Q: The target is 5'-deoxynucleotidase from Pneumocystis, and the binder, an 89-residue helical miniprotein, covers a mostly helical face of it with a few loops at the edge. What does that surface offer?
Target sequence: MYRMSIISMLCTEPSINRDKCIKMALIHDMAECIVGDITPFDKISPEEKHQRELEAMITLTSKILPKTRSQAAKEMIDLFLEYEEGKTPEALFVKDIDKFELLVQMVEYEKRTRKNLQQFLCVIPKIRNSLILEWVNDVLKEREEFWASINQ
Starting binder sequence: QHSFLAALFEEDSPELAALYQEIENTDDPDRARKAILAFLERIKRELRKRGFSDAEEIRVFLDVVDYLFQLRERRRYRYLRRAIERSHQ

Modelled complex:
């Protein structure tokens, strides 16, 4: 799924390198496809989670991508590591997109199942980007309307 | 539905079938990850054996990424379901 890369393309902040965010979101998605859905309740340390994701990226870029593309492979690994470190404006922006995308999925799943998932709202205080927070507020309004319609 | 990844595996094998079944059917991300990594290692072996051109290896890489993204899409809400289930343990 390319949703995070598309969302990155919609960035209007001039201080953020949008092309870098698009690439970083793609790289993040590739690693997650292999490692899968590690939850906070799984007994996996942050260090082990990082090592699993790094191993996945090295495997894709070093074992499958041809050696003539070693510079592209290096860029992919560097973008992965920048995202994981979470210190650059681009990495922080893409991490906020990841949290927004989780909230969108949460509301979609609530609508399908009628199961209240408010425990996932705890990601909202971690979102810093003001544009992303505007989009979060729109999703929360959609959520409120859904639950109001059910309680009638 | 022609792909270089499909052409790479011209011979069916019990190993490949077992890996595919594990990737598609397990709900355990650790088992899925190990199976996917084993599948990628098998791809590396076949690439070395077949002598594919640079362009053909790139096409195999694109097919691998496409497969992984399609797998993720089929499992769109799995994180939420697993997080709920694990929170009750």
């Amino acid at each position: 799924m390319y949703r995070m890369s598309i969302i990155s393309m919609l960035c209007t902040e001039p201080s953020i390198n949008r092309d870098k965010c698009i690439k970083m979101a793609l790289i993040h998605d590739m690693a997650e496809c292999i490692v899968g859905d590690i939850t906070p309740f799984d007994k996996i340390s942050p260090e082990e989670k990082h090592q699993r994701e790094l191993e996945a990226m090295i495997t894709l870029t070093s074992k499958i991508l041809p050696k003539t593309r070693s510079q592209a492979a290096k860029e992919m690994i560097d973008l992965f590591l920048e995202y994981e470190e979470g210190k650059t404006p681009e990495a922080l922006f893409v991490k906020d997109i990841d949290k927004f995308e989780l909230l969108v999925q949460m509301v979609e799943y609530e609508k399908r199942t009628r199961k209240n998932l408010q425990q996932f709202l705890c990601v909202i205080p971690k979102i810093r980007n003001s544009l992303i927070l505007e989009w979060v507020n729109d999703v929360l309004k959609e959520r409120e309307e859904f639950w109001a319609s059910i309680n009638q | 539905q022609h792909s270089f990844l499909a052409a790479l595996f011209e011979e069916d094998s019990p190993e490949l079938a077992a890996l595919y079944q594990e990737i598609e059917n397990t709900d355990d991300p650790d088992r899925a990850r190990k199976a996917i990594l084993a599948f990628l290692e098998r791809i590396k072996r076949e690439l070395r054996k077949r002598g594919f051109s640079d362009a053909e290896e790139i096409r195999v890489f694109l097919d691998v990424v496409d497969y992984l993204f399609q797998l993720r899409e089929r499992r769109r809400y799995r994180y939420l379901r697993r997080a709920i289930e694990r929170s009750h343990q």

A: It offers grease ringed by charge. The target's Met30, Cys33, Ile34, Leu60 and Ile64 form one oily stretch, and its Leu102, Tyr109 and Phe120 form another. Around them sit acidic residues (Asp29, Glu32, Asp37, Asp42, Glu55) and basic ones (Arg52, Lys63). The starting binder lays three helices across this face. Its Leu37, Phe61, Leu68 and Leu80 meet the grease, while Asp30, Arg72 and Arg82 pair with opposite charges. The structures and binding effects discussed here are all computed; plausible as they may be, none has been measured.

Q: Round one puts three mutations into the starting design. Is the L37W+E41S+R76Y variant predicted to bind the target more strongly?

A: No, it is predicted to bind far more weakly, so the starting design remains the best design so far. Before the change, Leu37 on the binder's third helix touches the target's Ile34, Glu55 and Thr59, Glu41 forms a salt bridge with the target's Lys63, and Arg76 lies against the target's Arg3, a like charge. Afterwards the model can't place the binder reliably, so there are no new contacts to read. The bulk of Trp37 may be hard to fit, but the round can't separate it from the other two mutations.

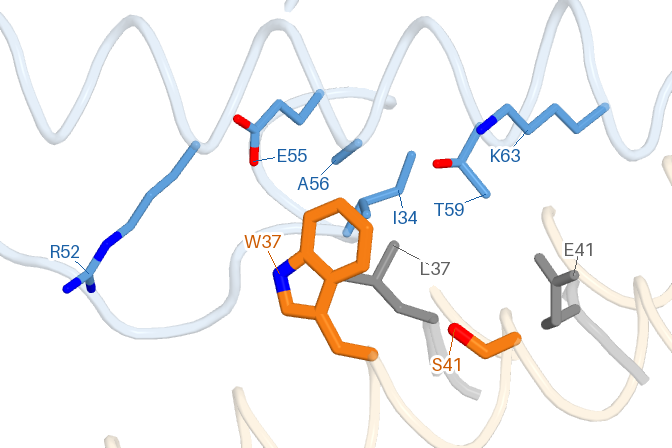
Close-up of L37W and E41S, with the old side chains in gray, the new ones in orange and the target's Ile34, Arg52, Glu55, Ala56, Thr59 and Lys63 in blue. Here and below, any dashes link polar atoms that lie close in one sampled model; some don't hold up in repeat predictions, and the text doesn't count them.

Q: Suppose the best design so far acquires L37K+E41H+I43T. Which direction would binding move?

A: Downward, most likely, according to the predictions, and the starting design is kept. Lys37 gains a salt bridge with the target's Glu55 but gives up Ile34 and Thr59. His41 loses the salt bridge with the target's Lys63 and has only faint contact with Glu55 and Thr59. Thr43 still reaches the target's Ile64, as Ile43 did. A likely reason is that one new charge pair doesn't repay the lost greasy contact and the lost salt bridge.

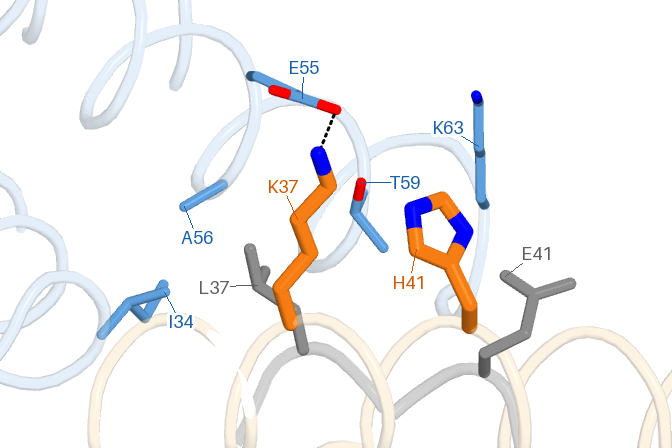
Close-up of L37K and E41H, with the target's Ile34, Glu55, Ala56, Thr59 and Lys63.

Q: Is R33G+L68F+F69H tolerated without loss of affinity?

A: Yes, and predicted affinity even improves, by a plain margin. All three mutations carry forward into the new best design. Arg33 had a salt bridge with the target's Glu55 but also sat near the like-charged Arg52; Gly33 leaves little contact there. Phe68, on the fourth helix, keeps its predecessor's hold on the target's Cys33 and Ile34 but loses Leu60. His69 trades Leu26, Asp29, Met30 and Cys33 for the target's Met1. The binder also shifts its pose, bringing Leu37 and Leu40 against the target's Ala56. The contacts at the mutated positions mostly shrink, so they don't explain the gain, and no single mutation can be credited.

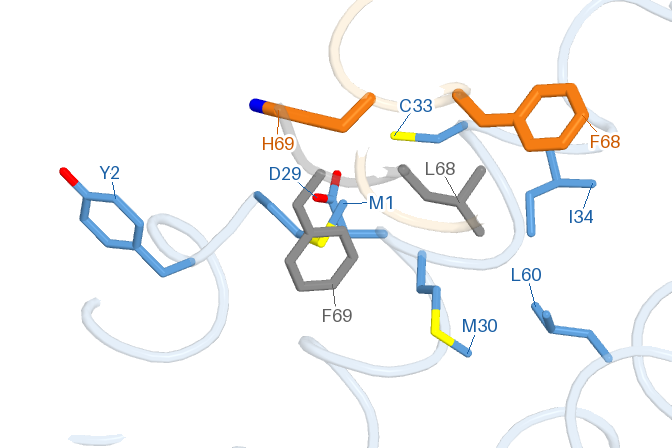
Close-up of F69H and L68F, with the target's Met1, Tyr2, Asp29, Met30, Cys33, Ile34 and Leu60.

Q: From that new best design, should I expect F68W+A83W+I84F to boost binding?

A: No, expect a decline, the predictions say; the mutations are dropped. Yet the contacts grow. Trp68 still touches the target's Cys33 and Ile34. Trp83, on the last helix, goes beyond Ala83's contact with Leu102 to reach Asp98, Glu101 and Gln105, with a hydrogen bond to Asp98. Phe84 adds Leu102, Gln119, Cys122 and Val123 to the Phe120 that Ile84 already met. The contact list doesn't explain the loss. Perhaps three larger side chains strain the fit, a cost that such a list wouldn't show.

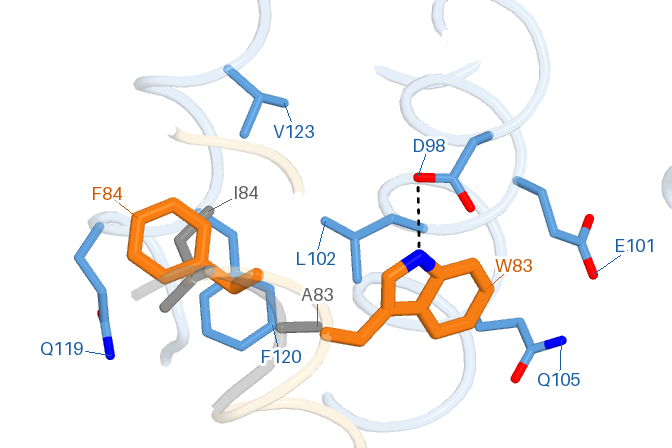
Close-up of I84F and A83W, with the target's Asp98, Glu101, Leu102, Gln105, Gln119, Phe120 and Val123.

Q: Is the D54Y+Y77F+Q89E variant predicted to bind the target more strongly?

A: No, it is predicted to bind far more weakly, and the best design so far is unchanged. In that design Asp54 hydrogen-bonds to the target's Thr68 and touches Pro66, Tyr77 lies against the target's Tyr109, and Gln89 hovers near Lys49. The variant has no reliably modelled pose, so the new side chains can't be judged by contacts. Losing the small, acidic Asp54 is one plausible cause, though the round doesn't isolate it.

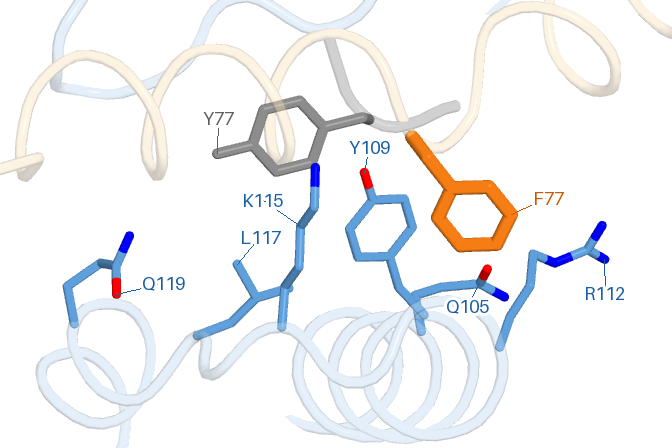
Close-up of Y77F, with the target's Gln105, Tyr109, Arg112, Lys115, Leu117 and Gln119.

Q: If the best design so far acquires L37F+R48Q+L80R, where does binding go?

A: Downward, most likely, and by a large predicted margin; nothing is carried forward. Leu80 rests against the target's Gln105, Tyr109 and Phe120, but Arg80 has only weak contact with Leu102 and Phe120. Phe37 loses Arg52, Glu55 and Ala56, keeping just a light touch on Thr59. Residue 48 has no steady partner before or after. The likely problem is a charged side chain where the target is largely greasy, together with the loosened contact at 37.

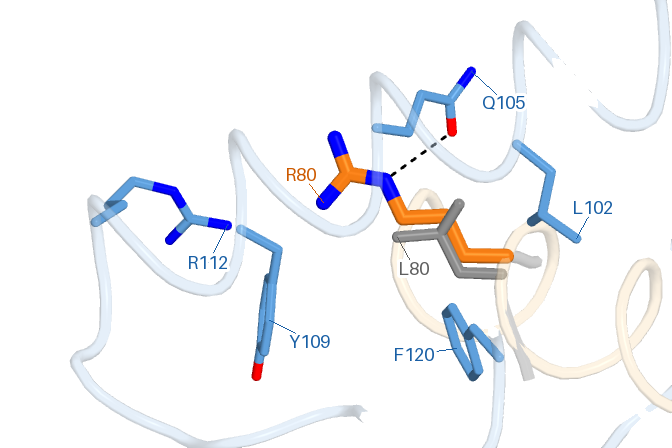
Close-up of L80R, with the target's Leu102, Gln105, Tyr109, Arg112 and Phe120.

Q: Is F68Q+R75N+H88Y tolerated without loss of affinity?

A: No, much affinity is lost in the prediction, and the best design so far stands. Gln68 still touches the target's Cys33 and Ile34, so the contact survives while its character changes. Asn75 drops a salt bridge with the target's Asp37, and Tyr88 gives up Cys122 for a faint contact with Gln119. A fair inference is that a polar side chain suits the greasy spot under position 68 poorly, with the lost salt bridge adding to the cost.

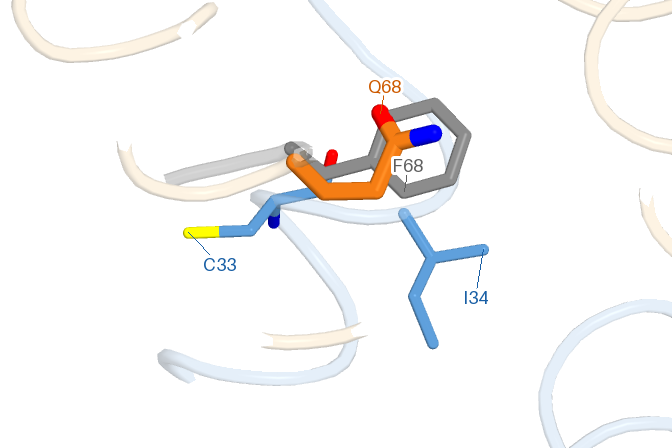
Close-up of F68Q, with the target's Cys33 and Ile34.

Q: Should I expect R75L+R86A+S87A to boost binding?

A: No, expect a decline in predicted binding, so the three are set aside. Leu75 can't keep the salt bridge with the target's Asp37. Arg86 holds the target's Glu32 through a salt bridge and hydrogen-bonds to the backbone of Gly36; Ala86 only touches Phe41. At 87, the binder's own backbone loses its hydrogen bond to the target's Lys126, while Ala87 meets Gln119. The likely cost is the removal of two positive charges facing an acidic part of the target.

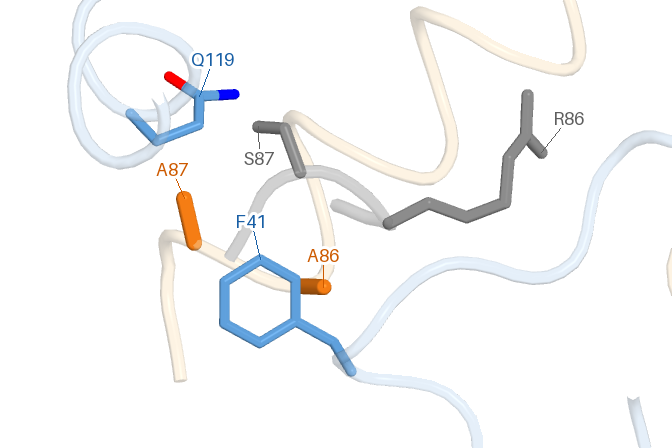
Close-up of R86A and S87A, the old binder laid onto the new pose, with the target's Phe41 and Gln119.

Q: Is the P29D+I58L+R82K variant predicted to bind more strongly?

A: No, it appears to bind more weakly in the predictions, and the best design so far is kept. Asp29 brings a negative charge close to the target's Asp42, where Pro29 made plain contact. Leu58 touches the target's Pro66 just as Ile58 did. Lys82 keeps the positive charge but loses Arg82's salt bridge with Asp42 and its contact with Asp37. The round probably suffers from like charges at 29 and a lost salt bridge at 82, in unknown proportion.

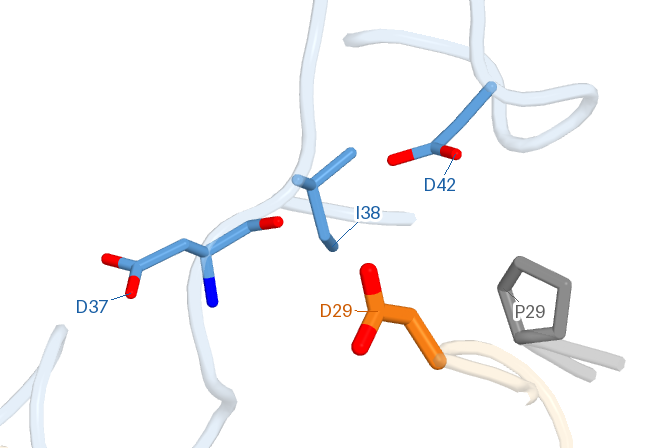
Close-up of P29D, with the target's Asp37, Ile38 and Asp42.

Q: Suppose the best design so far takes on D30E+R72F+E85L. Which way would binding move?

A: Downward, most likely, by the model's estimate, and none of the three is retained. Glu30 has the same charge as Asp30 but loses its salt bridge with the target's Arg52. Phe72 keeps contact with the target's Cys33 yet can't form Arg72's salt bridge with Asp29. Leu85 no longer reaches Phe41, which Glu85 touched. Two lost salt bridges are the likeliest reason.

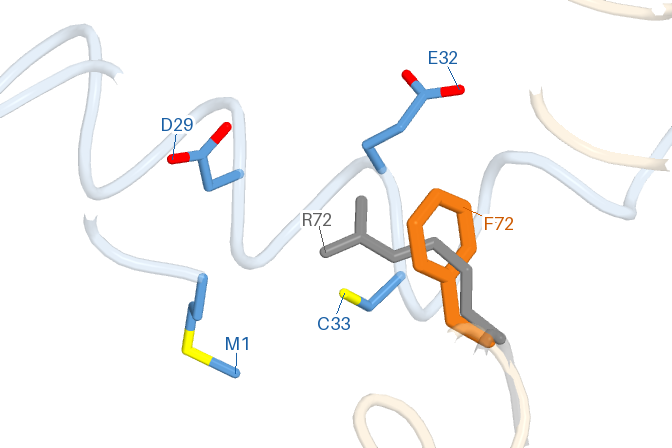
Close-up of R72F, with the target's Met1, Asp29, Glu32 and Cys33.

Q: Is E57R+V65I+S87L tolerated without loss of affinity?

A: Yes, and affinity even improves in the prediction, again by a plain margin. All three mutations join the best design so far. Glu57 only touched the target's Pro66; the side chain of Arg57 also reaches Leu65 and hydrogen-bonds to the backbone of Lys63 and Ile64. Ile65 keeps Val65's contacts with Met1 and Met30. Leu87 gives up a backbone hydrogen bond to Lys126 but now lies against the target's Asp98, Lys99 and Leu102. The added contacts at 57 and 87 plausibly help, though their shares can't be separated.

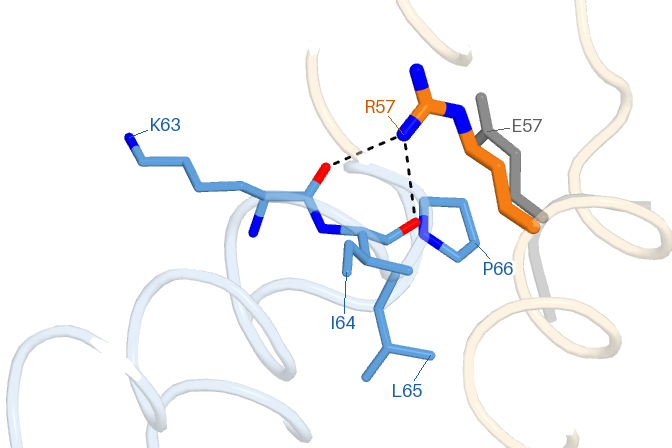
Close-up of E57R, with the target's Lys63, Ile64, Leu65 and Pro66.

Q: Starting from this updated design, should I expect D30V+R31E+Y79R to boost binding?

A: No, expect a decline, on the predictions, and the updated design stays in place. Val30 loses the salt bridge with the target's Arg52, though its backbone hydrogen-bonds to that residue and its side chain meets Asp42 and Ile44. Residue 31 has no steady partner either way. Arg79 swaps the target's Glu32 for Asp37. Elsewhere, Arg78 loses its salt bridge with Asp37 and Arg76 its contact with Tyr109. The lost charge pairs are the probable cause.

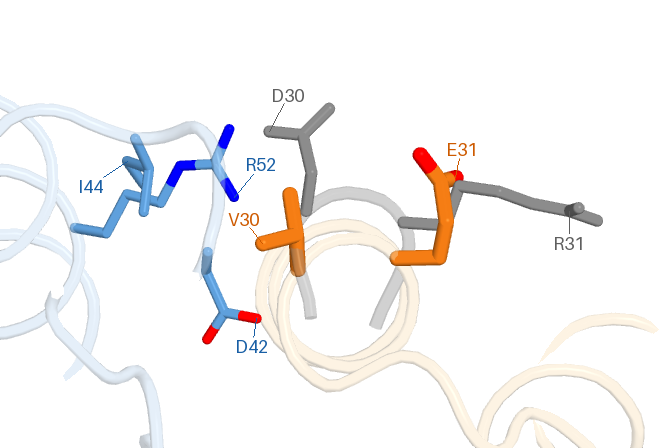
Close-up of D30V and R31E, with the target's Asp42, Ile44 and Arg52.

Q: Is the A32S+D54Y+R57K variant predicted to bind the target more strongly?

A: No, it is predicted to bind far more weakly, so the best design so far doesn't change. Tyr54 keeps the target's Pro66 and gains a hydrogen bond to Arg69, but loses Asp54's bond to Thr68. Lys57 keeps Pro66 while losing Leu65 and the hydrogen bonds to the backbone of Lys63 and Ile64. Ser32 gives up only a slight contact with Asp37. The lost hydrogen bonds at 54 and 57 probably matter, and the larger Tyr54 may also fit poorly.

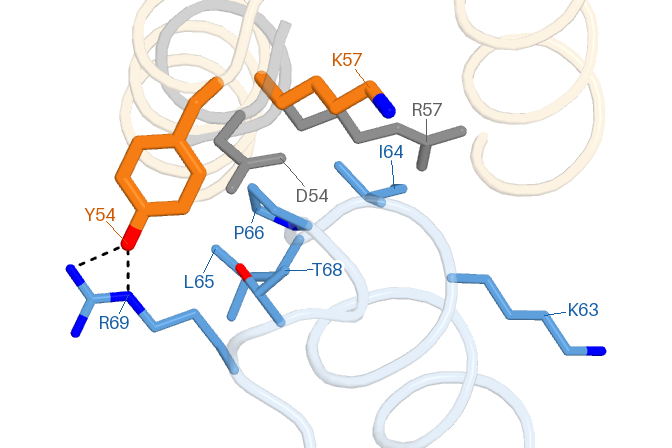
Close-up of R57K and D54Y, with the target's Lys63, Ile64, Leu65, Pro66, Thr68 and Arg69.

Q: If the best design so far acquires R75F+L80D+R82K, which direction would binding move?

A: Downward, most likely, as modelled, and the mutations are discarded. Asp80 retains only a weak contact with the target's Tyr109, losing Gln105 and Phe120. Lys82 loses everything Arg82 held: the salt bridge with Asp42, the hydrogen bond to the backbone of Asp37, and the contact with Thr39. Phe75 gives up a slight contact with Asp37. The pose shifts as well. A charge in a mainly greasy spot at 80 is a likely contributor, alongside the loss at 82.

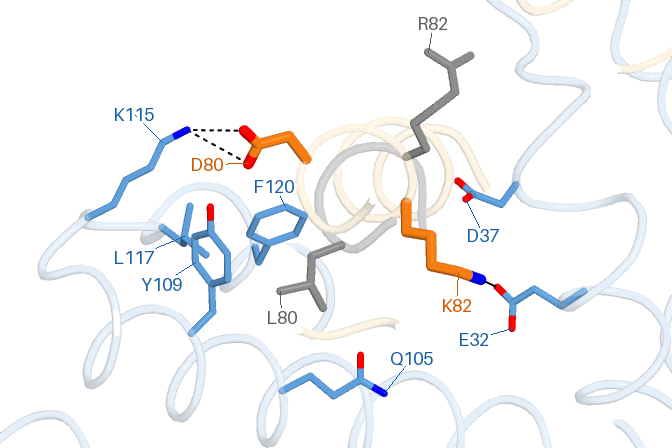
Close-up of R82K and L80D, with the target's Glu32, Asp37, Gln105, Tyr109, Lys115, Leu117 and Phe120.

Q: Is H69G+L80A+R86G tolerated without loss of affinity?

A: No, affinity is lost in the prediction, and the design keeps His69, Leu80 and Arg86. Gly69 has only a trace of His69's contact with the target's Met1 and Cys33. Ala80 still meets Tyr109 but not Gln105 or Phe120. Gly86 loses the salt bridges with the target's Glu32 and Glu53, leaving a slight contact with Phe41. The pose shifts too. All three side chains shrink, and the likely cost is the contact that goes with them.

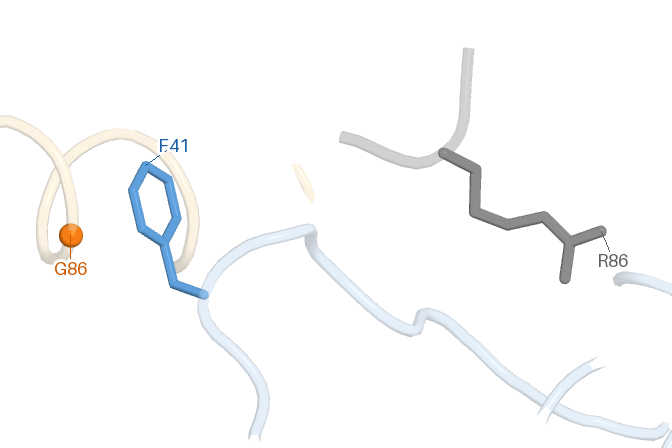
Close-up of R86G, the old binder laid onto the new pose, with the target's Phe41.

Q: That was the last round. Which design comes out on top?

A: The one carrying R33G+L68F+F69H and E57R+V65I+S87L. It is predicted to bind far better than the starting design, with a confidently modelled interface.
Final binder sequence: QHSFLAALFEEDSPELAALYQEIENTDDPDRAGKAILAFLERIKRELRKRGFSDAERIRVFLDVIDYFHQLRERRRYRYLRRAIERLHQ

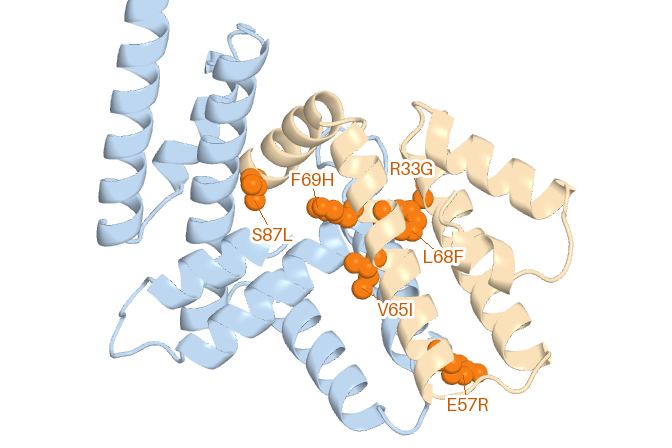
The whole final complex, with the target in pale blue, the binder in pale orange and the side chains that differ from the start as orange spheres.

Q: So what does this target want from a binder?

A: The predictions favor greasy side chains over the target's oily patches, framed by well-placed charges. Nearly all of this rests on mutations tested in groups, so each lesson is a lean rather than a proof.

At 37, Leu is favored: Trp, Lys and Phe all sit in losing rounds. At 80, Leu is favored again, since Arg, Asp and Ala each lose contact with the target's Gln105 and Phe120. At 68, Phe looks suitable against Cys33 and Ile34; Gln and Trp both appear in declines, so neither a polar group nor extra bulk is encouraged. At 87, Leu looks better placed than Ser or Ala.

Among the charged positions, Asp30 pairs with the target's Arg52, and neither Glu nor Val keeps that salt bridge. Arg72 pairs with Asp29, and Arg86 with Glu32 and Glu53. At 82, Arg is favored over Lys, which twice loses its contacts, so positive charge alone doesn't seem to be enough. At 57, Arg reaches the target's backbone in a way that Glu and Lys do not. Asp54 is worth keeping for its hydrogen bond to Thr68, as Tyr there appears in two large predicted losses.

What to avoid, then, is charge in the greasy contacts at 37 and 80, negative charge at 29 beside the target's Asp42, and trimming the arginines that face its acidic residues. Nor is more contact a safe guide by itself: the round with Trp83 and Phe84 gains contacts and is still predicted to bind more weakly.